# Swapping side chains on a minibinder for a Clostridium toxin

The target is a Clostridium toxin of the death-on-curing family, from a type II toxin-antitoxin system. Its binding site is mostly helical, a hydrophobic patch bordered by charged side chains.

Target sequence, possibly a single domain: MKILIYIKGWLTCNEKNLITINDLYEINKKLVTMFGGVGVGFKDENLAISAIEGCNQEVFGLELYPELEDKIAHLVFSITKNHIFLDGNKRTSAFVLNMLCKKNNIKLNIELDRVILDLSTDIIKEKDLAKLIKSFRNLD

Starting binder, 68 residues: SNYYELTDEEKERIVRENPEEIKNYLLTFMGIDPSVPADDLSPEDRAKLKELLELYFSFIYGVYRKKQ

Predicted structure:
Amino acid sequence: MKILIYIKGWLTCNEKNLITINDLYEINKKLVTMFGGVGVGFKDENLAISAIEGCNQEVFGLELYPELEDKIAHLVFSITKNHIFLDGNKRTSAFVLNMLCKKNNIKLNIELDRVILDLSTDIIKEKDLAKLIKSFRNLD
Amino acid sequence: SNYYELTDEEKERIVRENPEEIKNYLLTFMGIDPSVPADDLSPEDRAKLKELLELYFSFIYGVYRKKQ
């Protein structure tokens, strides 16, 4: 079986997820191993699948998360609020947020641990995070 | 090859082109004031920073691990 993920750009165009479940798992594994924690990996794999695939959800042909920044915010919100990992949910969320923004040429110049903490404590909501990311997309 | 795997040289070029932004983010992520000079980091903190750089670039640039 040939997997197109090996060529520059996603030539199949059928894969629209921001991150694979394997990559998300490996990031959490590295961070928990490096910084400590009670366990590595998903608390509930179905929540992880929902977090990743939910970014592409449509209702009556309308994307719920139409812009890239909406999808990033939804993924990060899902990781942070649904506690998809046994440990390191906030730390993994912050790393993933920074990584995805950098990968997509969005330079976040802010303290991401604080943003994730505010998200986790409901000081900001998912849409606030999306607006925050969008405020940086035109900055060089 | 049809597969992208970043060489050590490519990783170093990426770090060289973005050194302060990435370094400052990862130091902050580690709980270290980014104004601390690299020479003042403990050997343990330098090793962690290196591992974080490798993790960060492996997923940004699509480095795919082969299954055993």

At the outset, binder helices 2 and 3 cover the target's Ile27, Leu31, Met34, Phe35, Phe95 and Met99. All structures and outcomes here are computed, and none is measured. Each candidate is made from the template, the best design so far, and compared with it.

## Tyr3His/Leu52Phe

Is Tyr3His/Leu52Phe worth making?

Prediction: Probably not; binding is expected to fall sharply. In the template, Tyr3 is a loop residue with no lasting target contact, while Leu52 on helix 3 rests against the target's Met34 and Phe35. The candidate has no reliable pose. A phenyl ring may crowd that spot, though neither swap is tested alone.

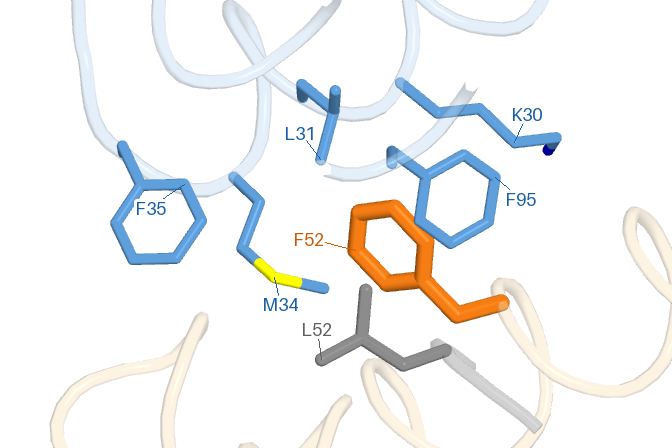
Leu52Phe beside the target's Met34 and Phe35, with the old side chain gray, the new one orange and target residues blue. Dashes in these pictures mark polar contacts in a single prediction; a bond that most other predictions lack is treated as absent in the text.

## Glu21Tyr/Phe59Asp

Is complex formation favoured or disfavoured by Glu21Tyr/Phe59Asp?

Prediction: Strongly disfavoured. The template's Glu21, on helix 2, forms a salt bridge with target Lys102, and its Phe59, on helix 3, touches target Asp23, Ile27 and Met99. No convincing complex emerges. Losing the bridge and putting a negative charge beside Asp23 could both contribute.

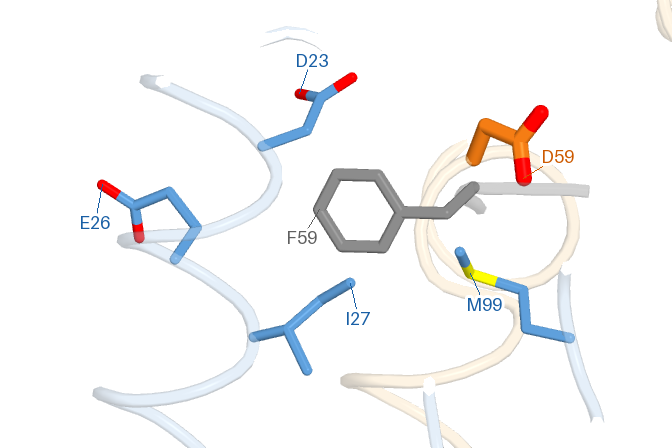
Phe59Asp, overlaid on the template's pose, near target Asp23, Ile27 and Met99.

## Tyr3Ala/Leu52Phe

Is Tyr3Ala/Leu52Phe a help, a hindrance, or neither?

Prediction: A hindrance. Again the binder cannot be placed with confidence. Two different replacements for its Tyr3 fare badly alongside Leu52Phe, which casts suspicion on the larger side chain beside target Met34 and Phe35.

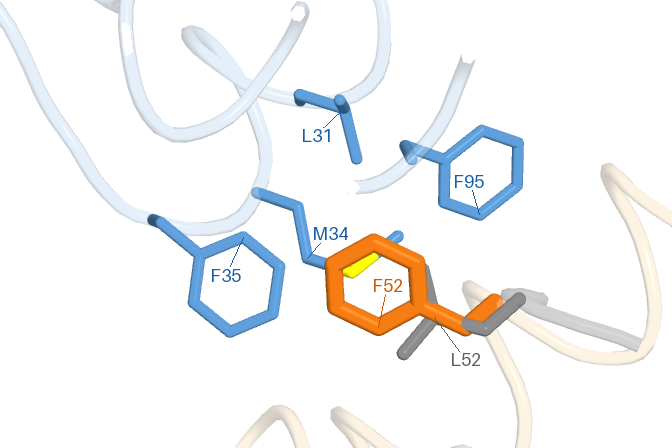
Leu52Phe, overlaid on the template's pose, near target Leu31, Met34, Phe35 and Phe95.

## Phe29Lys/Phe59Gly

Does Phe29Lys/Phe59Gly bring a gain in affinity?

Prediction: No, modelled affinity drops steeply. Binder Phe29, on helix 2, nestles among target Leu31, Phe35, Arg91 and Phe95. Lysine would bring a positive charge into this largely oily pocket, while glycine removes the side chain at binder position 59. Either might explain the lack of a dependable pose.

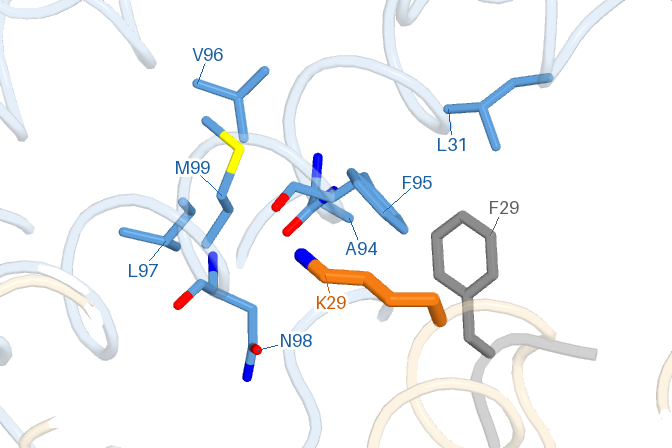
Phe29Lys, overlaid on the template's pose, near target Leu31, Ala94 and Phe95.

## Asp45Asn/Ile60Leu

Would Asp45Asn/Ile60Leu bind better or worse than the template?

Prediction: Neither; computed binding is about the same. On binder helix 3, position 45 makes no steady target contact before or after. Ile60 touches target Met99 and Lys102, whereas Leu60, in a shifted pose, touches Lys102 and Lys103. The template stays as it is.

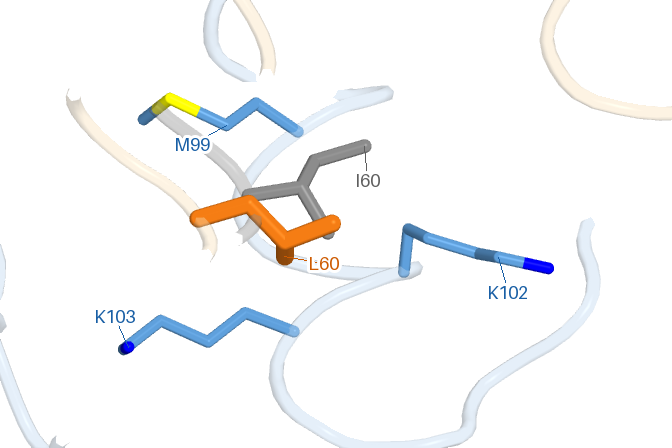
Ile60Leu beside target Met99, Lys102 and Lys103.

## Lys11Phe/Ile60Leu

Would Lys11Phe/Ile60Leu strengthen the binder's grip?

Prediction: Yes, a firmer grip is expected. Binder Leu60 now reaches target Lys103 while keeping Met99 and Lys102. Position 11, on binder helix 1, has no stable target contact with either side chain. The pose moves, and losses include the hydrogen bond from binder Asn18 to target Lys102. The contacts do not clearly explain the gain, and neither swap earns sole credit. Both enter the template.

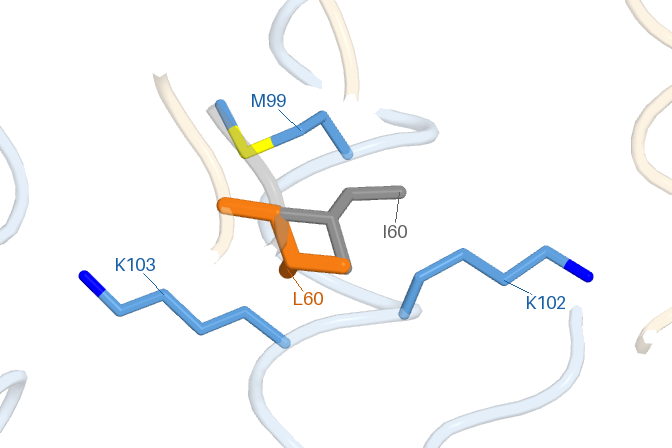
Ile60Leu with target Met99, Lys102 and Lys103 around it.

## Leu55Arg/Val63Met

Is it worth putting Leu55Arg/Val63Met into the binder?

Prediction: Probably not; a large loss of binding is predicted. On binder helix 3, Leu55 lies against target Ile27, Lys30, Leu31 and Phe95, while Val63 has no regular partner. The candidate finds no trustworthy pose, plausibly because arginine brings charge into a hydrophobic patch beside a lysine.

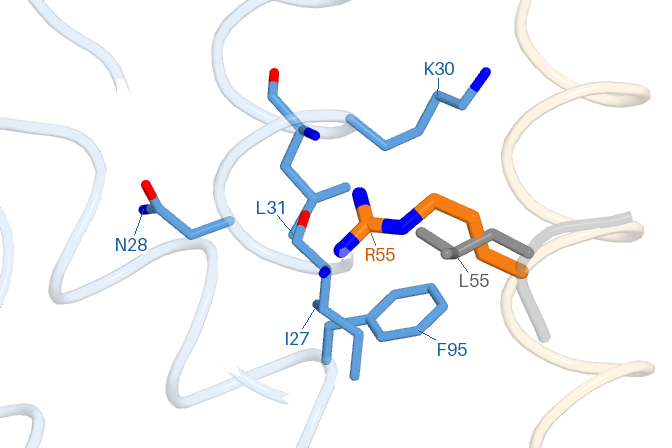
Leu55Arg, overlaid on the template's pose, near target Ile27, Lys30, Leu31 and Phe95.

## Leu52Val/Phe59His

Does Leu52Val/Phe59His favour or disfavour the complex?

Prediction: It heavily disfavours it. The template's Leu52 meets target Met34 and Phe35, and its Phe59 spans target Ile19, Asp23, Ile27, Met99 and Leu100. The candidate's placement is uncertain. Valine is shorter than leucine and histidine more polar than phenylalanine, so packing may suffer at both sites.

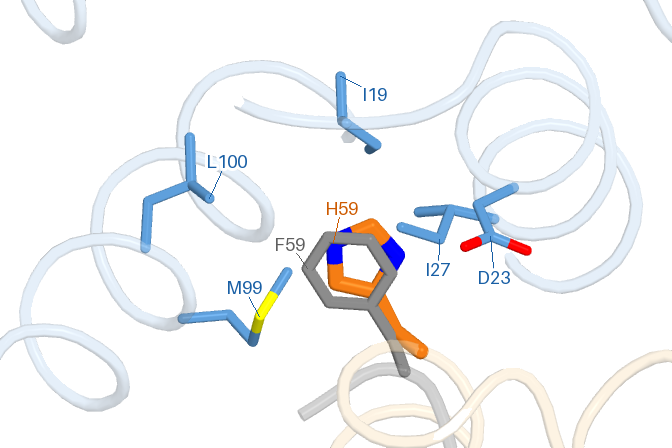
Phe59His, overlaid on the template's pose, near target Asp23, Ile27 and Met99.

## Leu60Phe

What is the verdict on Leu60Phe: help, hindrance, or neither?

Prediction: A hindrance. The new ring keeps target Lys102 and Lys103 but loses Met99. The binder shifts and its Glu21 regains a salt bridge with target Lys102, evidently too little to compensate. This lone swap suggests that an aliphatic side chain fits here better than a bulky aromatic one.

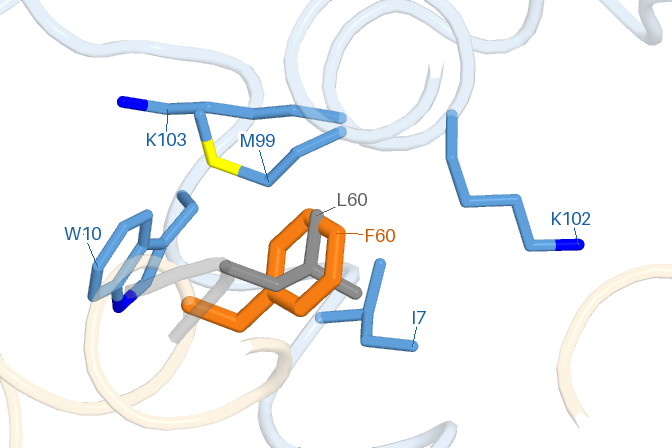
Leu60Phe beside target Met99, Lys102 and Lys103.

## Thr28Val

Is Thr28Val a gain-of-affinity swap?

Prediction: No, predicted affinity is essentially unchanged. Thr28, on binder helix 2, only grazes target Glu111, and valine makes no lasting contact in the shifted pose. Trading a hydroxyl for a methyl seems to matter little at this edge. The template keeps threonine.

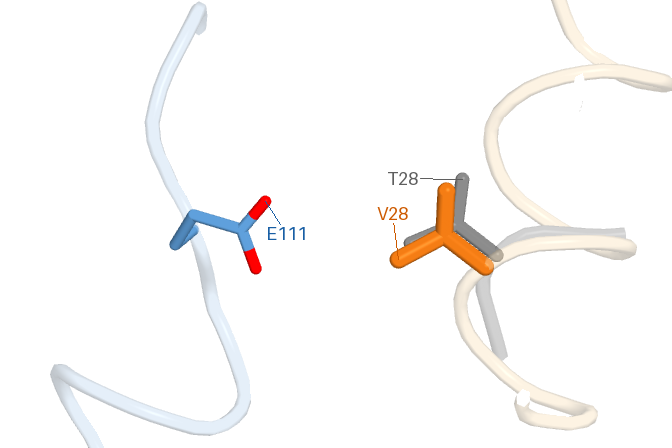
Thr28Val near target Glu111.

## Glu10Lys/Leu52Ala

Would the Glu10Lys/Leu52Ala candidate bind better or worse than the template?

Prediction: Far worse, as modelled. Glu10, on binder helix 1, merely brushes target Met1, whereas alanine at 52 removes most of the side chain that meets target Met34 and Phe35. No credible pose results. With larger and smaller replacements both faring poorly, leucine's size seems to suit this spot, although each came with another swap.

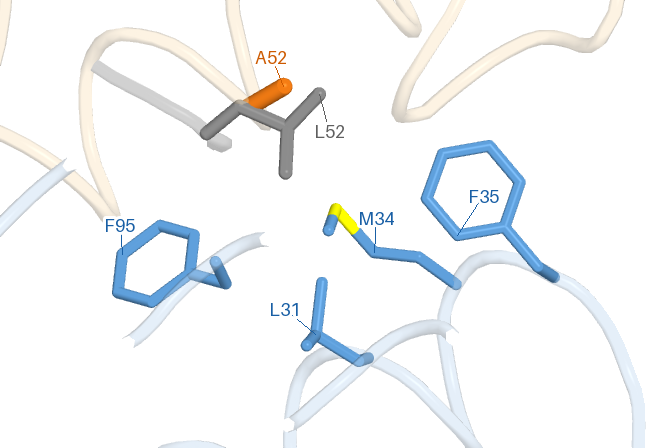
Leu52Ala beside target Leu31, Met34, Phe35 and Phe95.

## Tyr25Ser/Gly62Trp

Would Tyr25Ser/Gly62Trp tighten the binder's hold?

Prediction: No, the hold is expected to weaken greatly. Tyr25, on binder helix 2, leans on target Asn98 and Leu112, and Gly62, on helix 3, skims target Leu11. The candidate has no well-defined placement. Serine may leave a gap, tryptophan may be too bulky, or both.

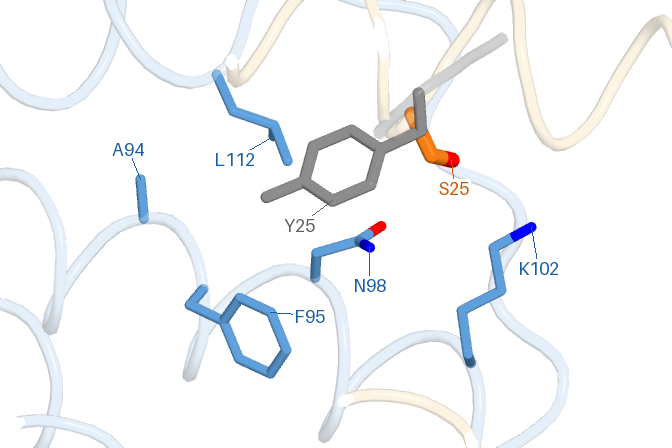
Tyr25Ser beside target Asn98, Lys102 and Leu112.

## Tyr25Glu/Glu51Arg

How about Tyr25Glu/Glu51Arg: is it worthwhile?

Prediction: Probably not; binding is predicted to fall. Binder position 25 trades packing against target Asn98 and Leu112 for a salt bridge with Lys102. On binder helix 3, Arg51 touches target Met34 as glutamate does, but Lys48 loses that contact. A new charge pair may not repay the loss of aromatic packing, though the charge reversal at 51 could also cost something.

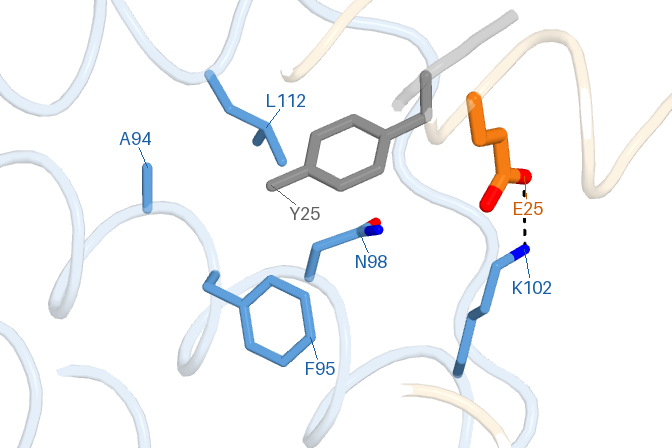
Tyr25Glu beside target Asn98, Lys102 and Leu112.

## Leu27Gln/Leu55Phe

Is complex formation favoured or disfavoured by Leu27Gln/Leu55Phe?

Prediction: Favoured. On binder helix 2, Leu27 has no steady target partner, but glutamine's amide hydrogen-bonds to target Asp113. Binder Phe55 keeps target Ile27, Lys30 and Phe95 while losing Leu31. As the pose shifts, binder Asn24 gains hydrogen bonds to the backbone of target Ile110 and Leu112, and binder Tyr25 and Phe29 shed some packing. The gain could come from the polar contacts, the larger hydrophobic ring, or both. The pair joins the template.

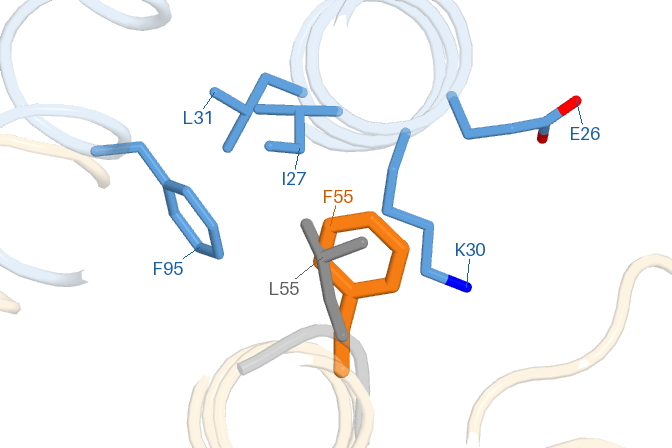
Leu55Phe beside target Ile27, Lys30, Leu31 and Phe95.

## Phe59Lys

Would you call Phe59Lys a help, a hindrance, or neither?

Prediction: A help. The template's Phe59 touches target Asp23, Ile27 and Met99. In an adjusted pose, lysine gives up Ile27, keeps the others and forms a salt bridge with Asp23. Its hydrocarbon stem probably preserves some packing while its tip complements the acid, a combination that aspartate, glycine and mostly neutral histidine would not readily supply. Lys59 is carried forward.

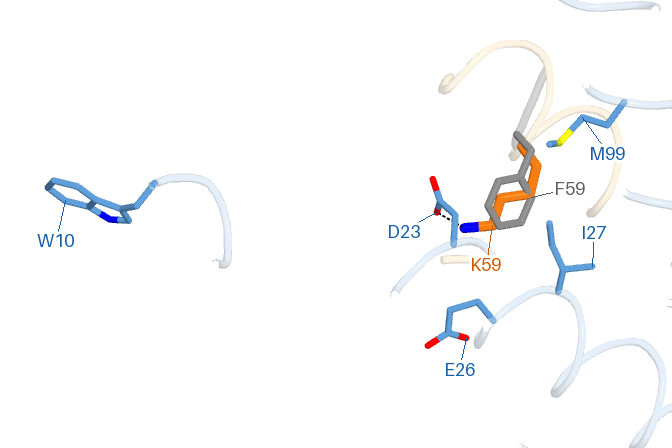
Phe59Lys beside target Asp23, Ile27 and Met99.

## Phe29Pro/Tyr56Leu

Does Phe29Pro/Tyr56Leu raise affinity?

Prediction: Yes, computed affinity improves. Binder Phe29 contacts target Phe35, Ala94 and Phe95, and its backbone hydrogen-bonds to Arg91; proline instead sits against target Leu112. On binder helix 3, Leu56 retains tyrosine's contacts with target Phe95 and Met99 and adds Lys102.

Binder Tyr25 exchanges its hydrogen bond to target Asn98 for packing there and engages target Leu108, while binder Gln27 loses its hydrogen bond to target Asp113. The smaller side chains may let their neighbours repack, but their separate effects are unknown. Both are kept.

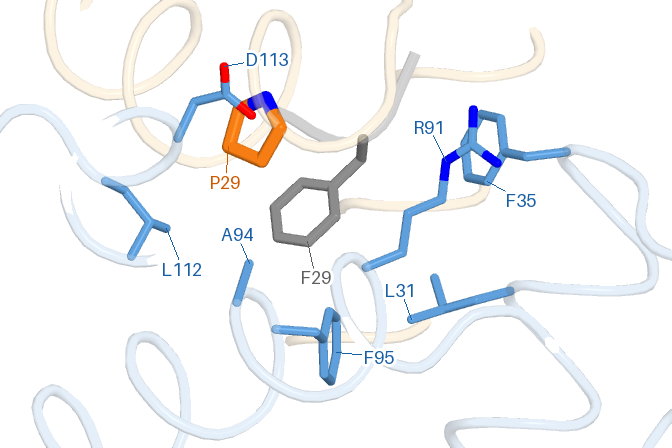
Phe29Pro near target Phe35, Arg91, Phe95 and Leu112.

## Lys11Phe/Leu27Gln/Phe29Pro/Leu55Phe/Tyr56Leu/Phe59Lys/Ile60Leu

These accumulated swaps give the best design overall, predicted to bind far better than the start, with a confidently modelled interface.

Final sequence: SNYYELTDEEFERIVRENPEEIKNYLQTPMGIDPSVPADDLSPEDRAKLKELLEFLFSKLYGVYRKKQ

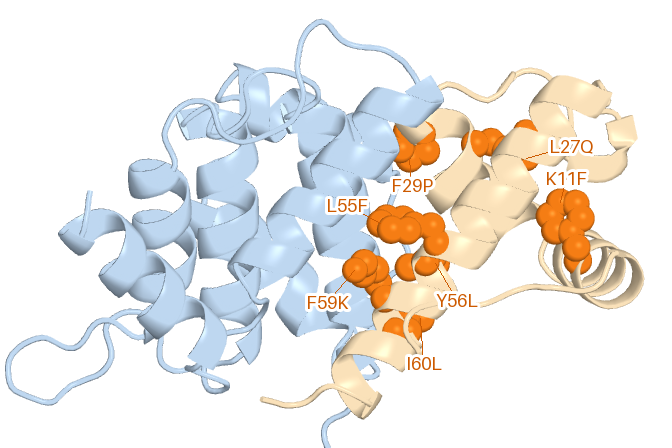
The whole final complex, with the target pale blue, the binder pale orange and side chains that differ from the start as orange spheres.

## What does this target want from a binder?

The predictions favour a hydrophobic face on binder helix 3: Leu52 against target Phe35 and Phe95, Phe55 against Ile27 and Phe95, and leucines at 56 and 60 against Met99 and Lys102. Complementary charges flank it, with binder Lys59, Glu51 and Glu21 pairing with target Asp23, Lys30 and Lys102 respectively.

On binder helix 2, they favour Tyr25, which both packs and hydrogen-bonds along the target loop from Leu108 to Ile110. Binder Met30 covers target Leu31, Phe35 and Phe95, and proline suits position 29, at least alongside Leu56.

They argue against phenylalanine at binder position 60. Less firmly, since the evidence comes from paired swaps, they also discourage resizing Leu52, replacing Tyr25 with serine or glutamate, and placing lysine at 29, arginine at 55, or aspartate, glycine or histidine at 59.